# Designing a minibinder against a Desulfobulbaceae thioesterase family protein

The target was a thioesterase family protein from Desulfobulbaceae: MHYVATKICRASEIGYNGNLFGGAMLSWLDEAGAAFAGYLCRTPNMVTLKMDEVRFKRPVKISHHVRIYARVYQVGTTSLTIDVEARRFDFTKDLEEIVCSTRIVYVKIDDQGQAAAIDPHLRATMETATLADLMQRL

The starting minibinder was: QKLSADELTLKITAEEKDGKPVIVVKAKSADGKEYTLRRPASSVSARFKGKPALDIKDMKKAVDAVFEKLQ

Co-folded model of the target and the binder:
Amino acid sequence: MHYVATKICRASEIGYNGNLFGGAMLSWLDEAGAAFAGYLCRTPNMVTLKMDEVRFKRPVKISHHVRIYARVYQVGTTSLTIDVEARRFDFTKDLEEIVCSTRIVYVKIDDQGQAAAIDPHLRATMETATLADLMQRL
Amino acid sequence: QKLSADELTLKITAEEKDGKPVIVVKAKSADGKEYTLRRPASSVSARFKGKPALDIKDMKKAVDAVFEKLQ
Repeated sequence: MHYVATKICRASEIGYNGNLFGGAMLSWLDEAGAAFAGYLCRTPNMVTLKMDEVRFKRPVKISHHVRIYARVYQVGTTSLTIDVEARRFDFTKDLEEIVCSTRIVYVKIDDQGQAAAIDPHLRATMETATLADLMQRL
Repeated sequence: QKLSADELTLKITAEEKDGKPVIVVKAKSADGKEYTLRRPASSVSARFKGKPALDIKDMKKAVDAVFEKLQ
């Protein structure tokens, strides 16, 4: 998986139990996945169609830094499916642990909100698992 | 019911019901209990094959509501 972003849990994003809100975690995953998909497809015009298998494994606390990773799972004509994984770093344990994972479907759209084909060259590169070359172009 | 973040699994989609967008969250807890939450979606920016795109504000609210329900 490719590193995308680090988020730091802030007091404004925790609930009454001291844990990061589930919705806040979801927004971090979608933001990172969308950025990753947009760069690979060379467009900001990617919309979220579906979030699948969102697995909440461990809580996130104020002291945690959360590193978010992504990879391409599947390439469609107008869609890109991205695996996204959030890992918390606990400075007291010097350990990184998975806290949440999901599989997100993004669709490229045109200016009228209609599905649009992803550039065939970019699709072909993603299908050959040479993502390092694509990430270099970012 | 106290919701732990441990082993909760969600599936999030949008549908259209009677011409109105609806966000659907299907939850499965660690003990195997299943729950489906449906909420009105607040906007439709795009559609793909009849399904509305998901808006992050709608998703955040729906997910937080699921955690409150299974708590």

All structures and binding outcomes described here were computed predictions, and none was measured.

## The first strand, the helix and the loop leading into it

Round 1 changed the starting binder by L10M and I56R, and predicted binding was improved. In the binder's helix, I56 had rested against target S27 and D30. Arginine kept both contacts, reached target E31 and formed a salt bridge with D30, so a positive side chain plausibly suited this acidic patch. In the binder's first strand, M10 still lay against target V54 and F56, keeping a backbone hydrogen bond to V54 but losing the one to E53. Neither change was tested alone, and both entered the baseline, the best design so far.

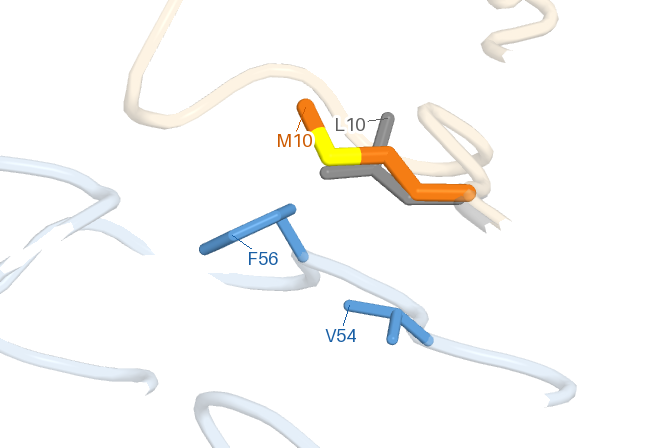
Binder change L10M is shown with the old side chain in gray, the new one in orange, and target V54 and F56 in blue. Dashes in these pictures mark polar contacts in a single prediction; the description keeps to bonds found in a majority of the models.

Round 2 introduced K11V, P52I and L54I, and the design ranked higher. Binder K11 had touched target D52 but also sat near target K50, so the neutral valine may have relieved a repulsion between positive charges. In the loop before the helix, binder I52 only grazed the target. Binder I54 kept the backbone hydrogen bond to target T48 and traded contact with M51 for L49. Nearby, binder F48 took over contacts with target V47 and I109 from binder A46. Their separate contributions were unknown, and all three changes joined the baseline.

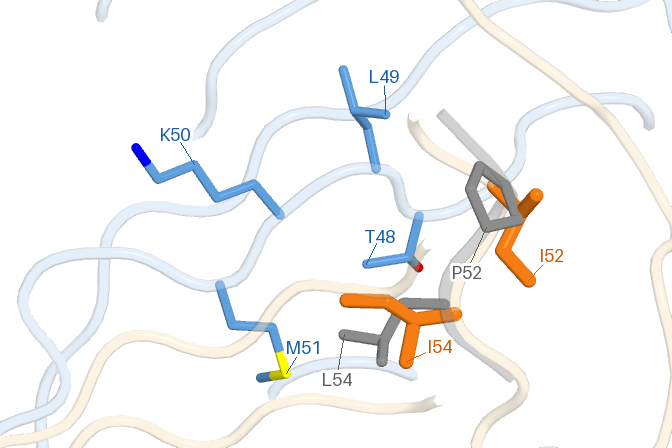
Binder changes L54I and P52I are shown with target T48, L49, K50 and M51.

Round 3 tried S43N, S45P and K51G, which left predicted binding essentially unchanged. Binder position 43 stayed off the interface, and position 45 remained at its fringe. Glycine removed the binder side chain that had leaned on target L49, suggesting that this contact was dispensable. As in any tie, the changes were not kept.

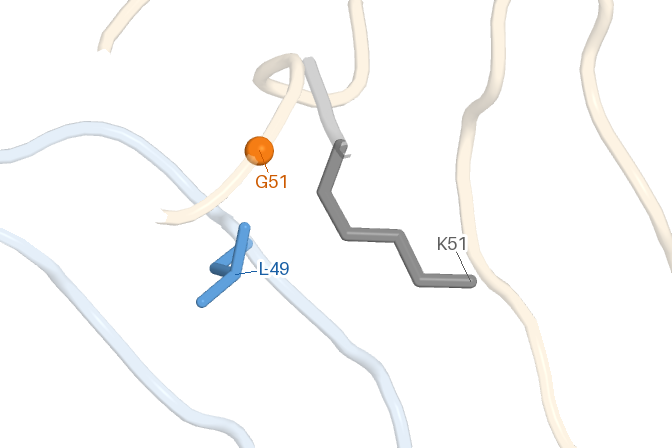
Binder change K51G is shown with target L49.

## The hydrophobic patch and the binder's N-terminal loop

Round 4 combined D6F, L8I and F48L, and the design ranked about level with the baseline. Binder F6 found new contacts with target R58 and P59, while binder I8 preserved a backbone hydrogen bond to target F56. The smaller L48 still covered target L49, V107 and A115 but let go of V47 and I109. The gains and losses may have cancelled, or each may have mattered little.

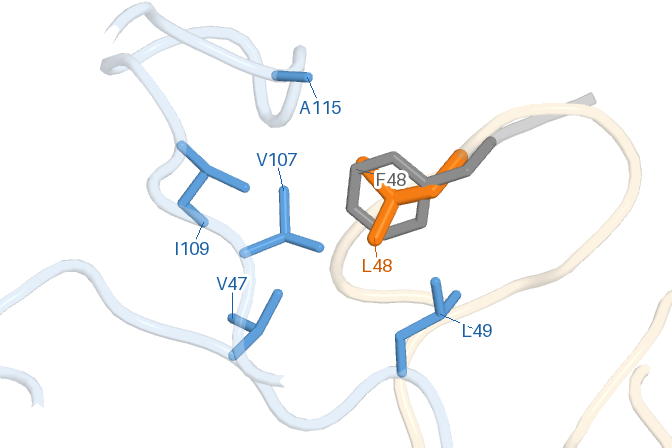
Binder change F48L is shown with target V47, L49, V107, I109 and A115.

Round 5 made L3Y, F48W and V63F, and the design was predicted to bind far more weakly. Binder Y3 had no lasting contact. W48 gained a hydrogen bond to target T78 but lost V47 and I109, and binder I54 lost its backbone bond to target T48. In the helix, V63 had fitted against target G22, G23 and L26, whereas phenylalanine left G22 and spread toward S27, D30 and M51. The larger rings may have disturbed a close fit, though neither was isolated. The changes were discarded.

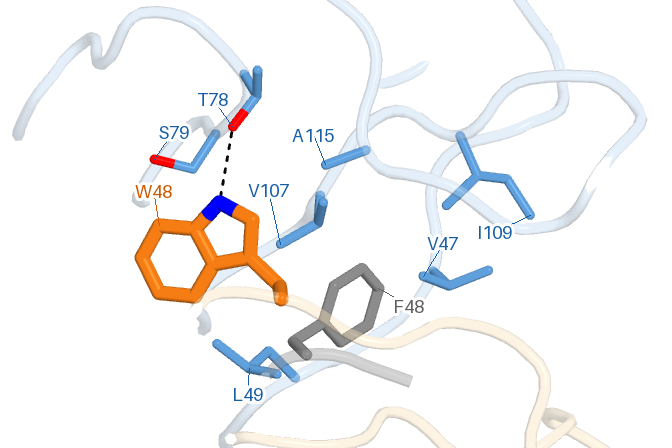
Binder change F48W is shown with target residues including V47, L49, T78, V107 and I109.

In round 6, D6F and K17R made no appreciable difference to predicted binding. Binder F6 lay along target F56 through P59, where aspartate had made no stable contact, but binder L8 lost its backbone bond to target F56. That exchange may have been an even one. Binder position 17 stayed away from the target.

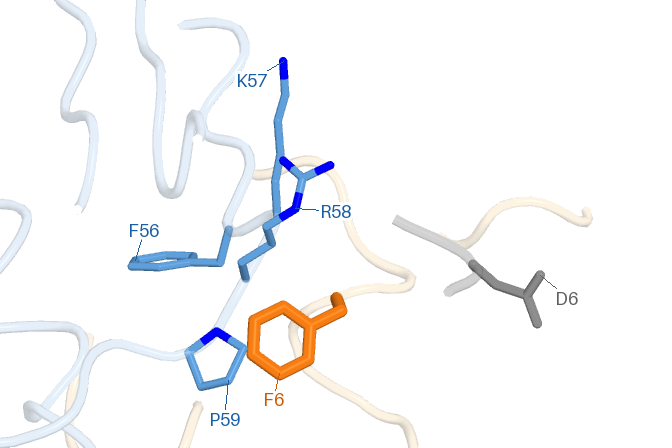
Binder change D6F is shown with target F56, K57, R58 and P59, with the old binder overlaid on the new pose.

Round 7 paired A5Q with D6F, and the design was about as likely to bind as the baseline, by the model. Binder Q5 only brushed target N19 and F56. Again F6 settled along target F56 through P59, and again the backbone bond from binder L8 disappeared.

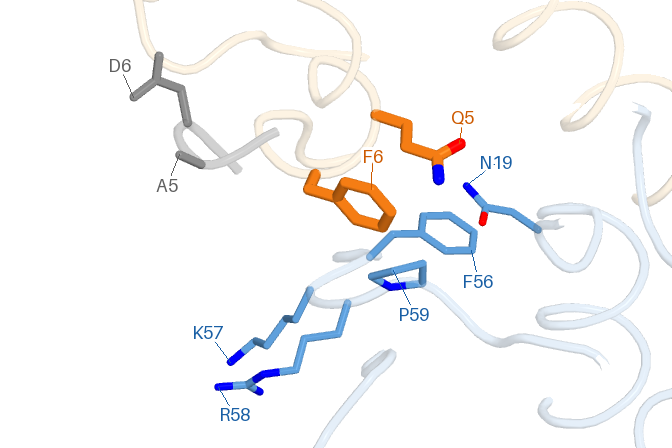
Binder changes D6F and A5Q are shown with target N19 and F56 through P59, with the old binder overlaid on the new pose.

Round 8 used D6F and F48L, and the ranking scarcely moved. This time binder F6 merely skimmed target F56, while L48 again gave up target V47 and I109. With little new contact to compensate, leucine appeared adequate for this hydrophobic patch. The similar result in round 4 also implied that L8I had been neutral.

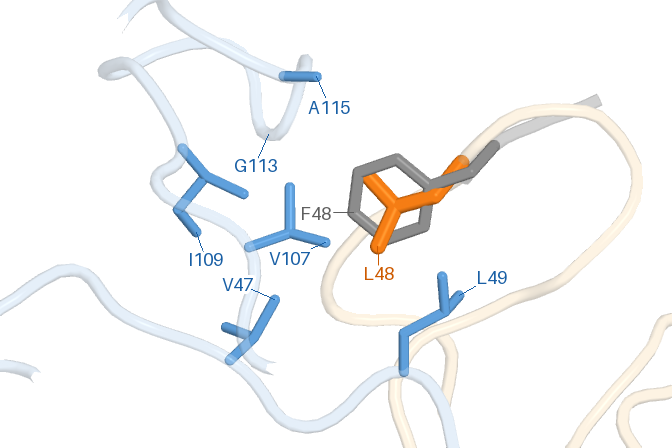
Binder change F48L is shown with target V47, L49, V107, I109, G113 and A115.

With A5Q and D18N in round 9, predicted binding was effectively unchanged. Neither binder position engaged the target consistently before or after, so the new amide groups presumably had nothing to contribute.

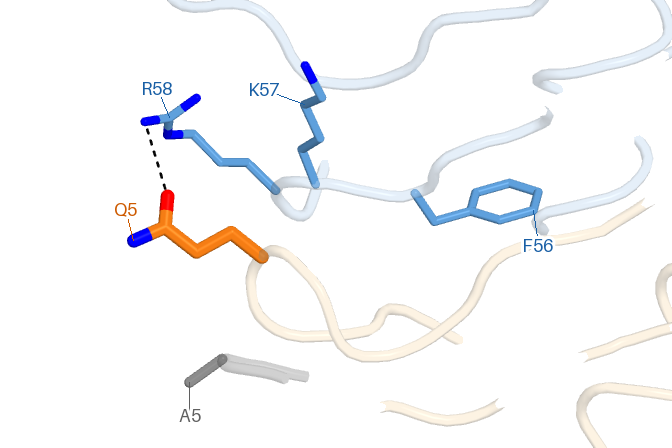
Binder change A5Q is shown with target F56, K57 and R58, with the old binder overlaid on the new pose.

## The rim of the interface and the strands behind it

Round 10 brought in L3F, E7H and L8K, and the design was comparable to the baseline by the score. Binder F3 reached target F56, while H7 lost the faint contacts that glutamate had made with target F56 and K57. Binder K8 no longer formed the backbone bond to target F56. As in rounds 6 and 7, a new aromatic contact came with looser strand pairing and no net benefit.

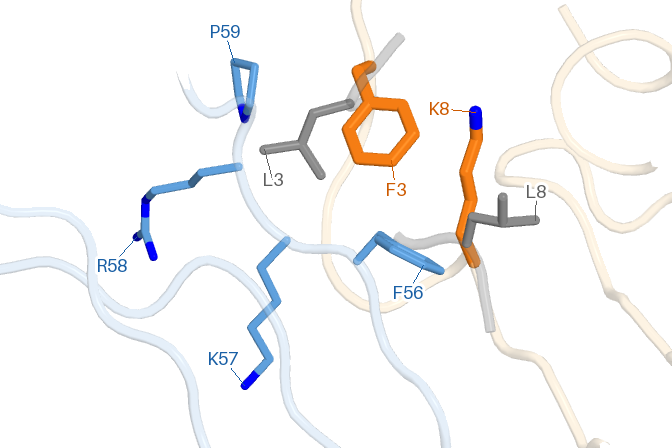
Binder changes L8K and L3F are shown with target F56, K57, R58 and P59.

Round 11 tested S29G and Y35M, and the design ranked about the same. These positions, in the binder's second and third strands, had no persistent contact with the target in either form, which probably explained the tolerance.

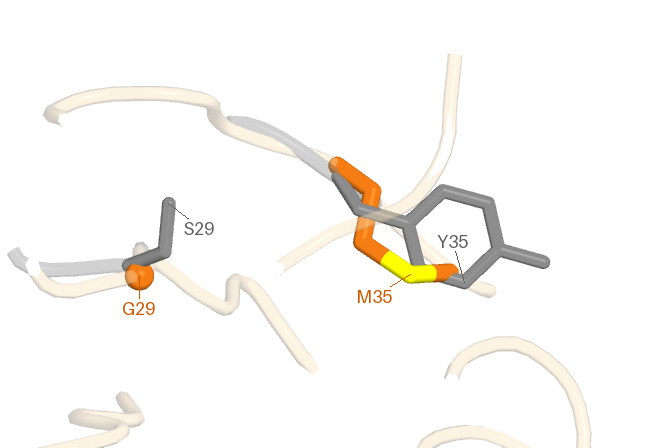
Binder changes S29G and Y35M are shown, with no target residue near enough to draw.

Round 12 joined D6F to K60A, and predicted binding held steady. Binder F6 touched target R58 and P59, once more without benefit. In the helix, alanine met target G23 as lysine had, suggesting that binder position 60 needed neither length nor charge.

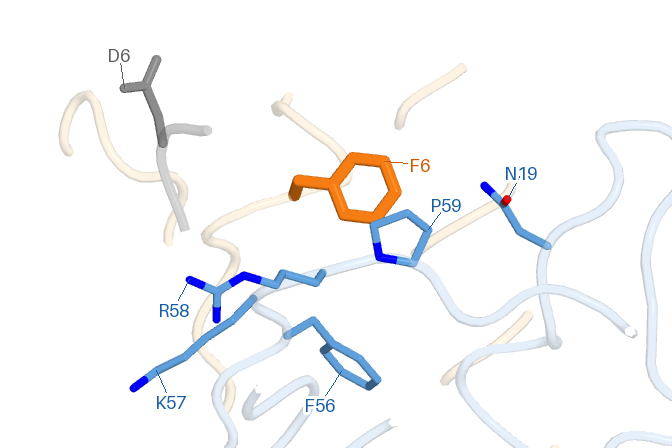
Binder change D6F is shown with target N19 and F56 through P59, with the old binder overlaid on the new pose.

## The target's edge strand and acidic helix

Round 13 applied F48W and I54V, and predicted binding was reduced. Binder W48 again bonded to target T78 and lost V47 and I109. Binder I54 had lain across target T48, L49 and K50, but valine held none of them steadily, and the backbone bond to T48 vanished. That bond had also gone in round 5, with isoleucine still present, so tryptophan may have displaced the loop in both designs. The shorter valine could have added to the loss, and neither change was kept.

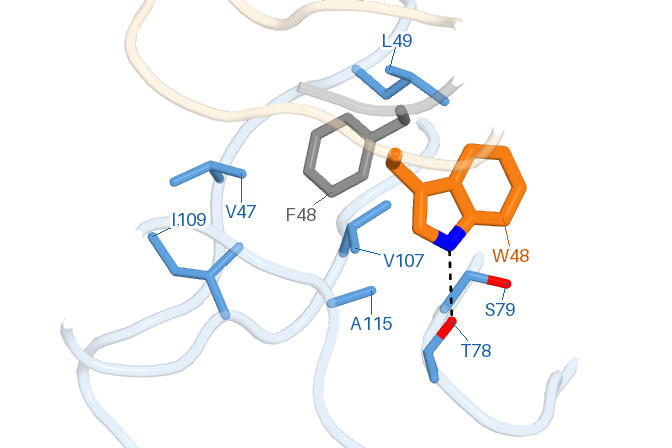
Binder change F48W is shown with target V47, L49, T78, S79, V107, I109 and A115.

Round 14 carried L3S, A53T and R56F, and the design was less likely to bind, by the model. Binder S3 stayed clear of the target, and T53 added target T48 to its contact with V47. Phenylalanine at binder position 56 only grazed target S27 and D30, losing both the salt bridge and the contact with E31. Read alongside round 1, this suggested a preference for positive charge here, although neither round isolated it. The baseline stood.

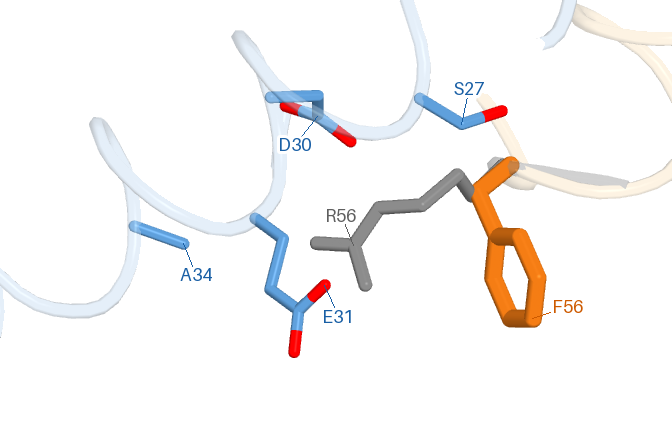
Binder change R56F is shown with target S27, D30, E31 and A34.

## The interface core and the flanking loops

Round 15 made Q1M, L3W and S43N, and the design was on a par with the baseline by the score. Binder W3 gained contact with target F56, while M1 and N43 stayed off the interface. As in round 10, an aromatic ring near the binder's N-terminus seemed to add little.

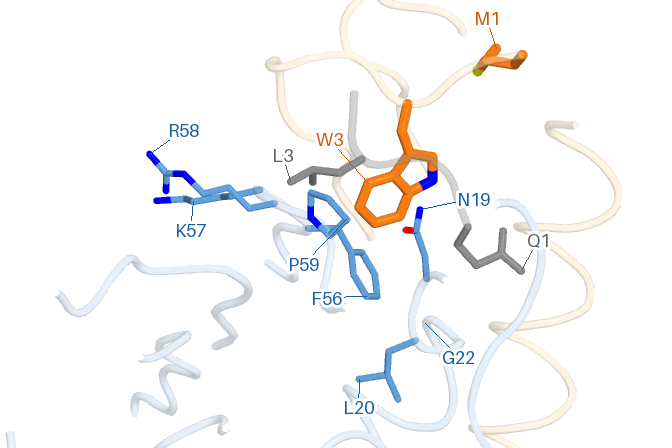
Binder changes L3W and Q1M are shown with target N19, L20, G22 and F56 through P59.

Round 16 introduced I12Q, I52L and V63Q, and the design ranked far lower. Binder Q12 retained the backbone bond to target M51 but lost isoleucine's packing against it. Binder Q63 kept target L26 and withdrew from G22 and G23, while L52 remained marginal. Binder M10 also lost contact with target F56. Burying polar amides without hydrogen-bond partners is costly, so the glutamines were the likely cause, though their effects could not be separated. The changes were dropped.

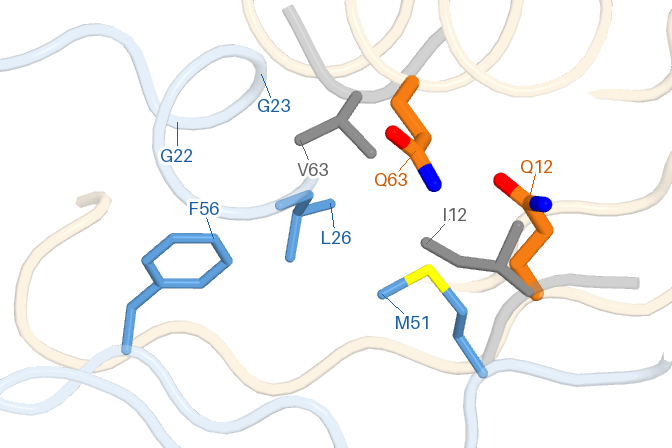
Binder changes V63Q and I12Q are shown with target G22, G23, L26, M51 and F56.

After K2S and S45Y in round 17, predicted binding was much as before. Binder position 2 remained out of contact, and tyrosine at position 45, despite its size, only brushed target G113 as serine had.

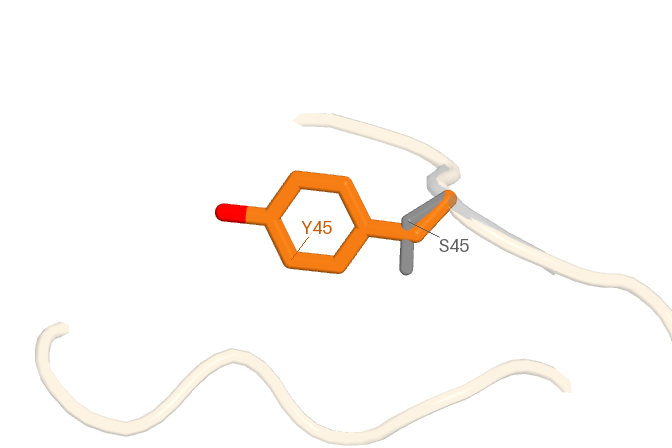
Binder change S45Y is shown, with no target residue near enough to draw.

Round 18 combined Q1M with A46I, and the design was inferior by the score. Binder M1 made no stable contact and had been tolerated in round 15, which made A46I the likelier cause. Yet isoleucine kept alanine's contact with target G113 and added I109, so the contacts did not explain the loss. Strain from a branched side chain in this loop was one possibility. Neither change was retained.

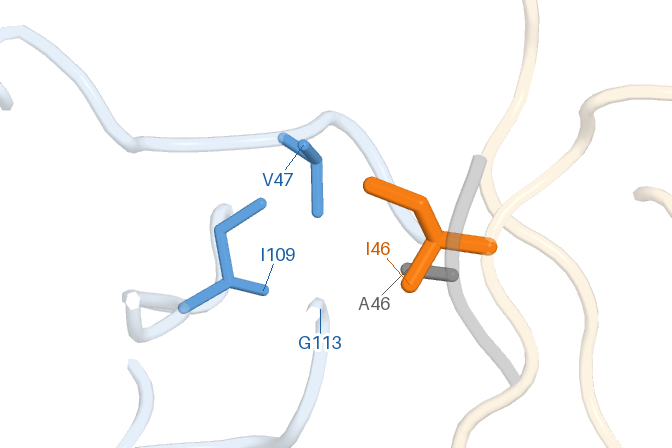
Binder change A46I is shown with target V47, I109 and G113.

## The whole interface

The best design was the baseline set in round 2, carrying L10M, K11V, P52I, L54I and I56R. It ranked far higher than the start, and its interface was predicted with confidence.

Its sequence was: QKLSADELTMVITAEEKDGKPVIVVKAKSADGKEYTLRRPASSVSARFKGKIAIDRKDMKKAVDAVFEKLQ

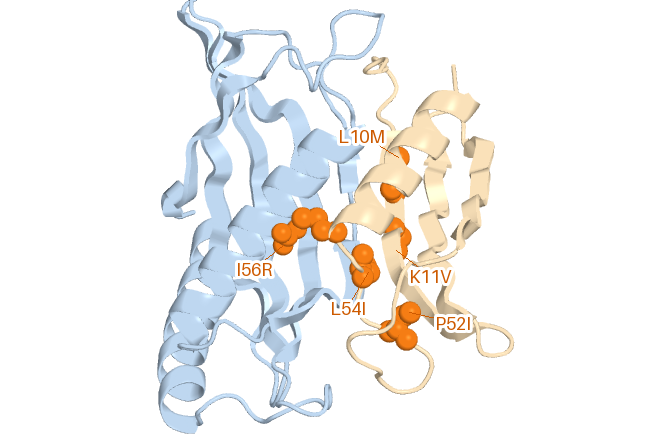
The final complex is shown with the target in pale blue, the binder in pale orange, and side chains that differ from the start as orange spheres.

The predictions favored a binder whose first strand paired with the target's backbone, through binder positions 8, 10 and 12 opposite target F56, V54 and M51. The preferred strand had hydrophobic side chains at 10 and 12 and an uncharged residue at 11, near target K50. In the binder's loop, the predictions favored phenylalanine or leucine at 48 over target L49, V107 and A115, isoleucine at 54 with its backbone bonded to target T48, and a small alanine at 46. In the helix, they favored arginine at 56 facing target D30 and E31, and a compact, nonpolar valine at 63 against target G22, G23 and L26. Binder M59, D64 and F67 also lined the interface but were never varied.

The changes to avoid, each inferred from designs carrying several at once, were glutamine at binder position 12 or 63, extra bulk at 46, 48 or 63, a shorter side chain at 54, and loss of the positive charge at 56. Aromatic residues in the binder's N-terminal loop added contacts but brought no predicted gain.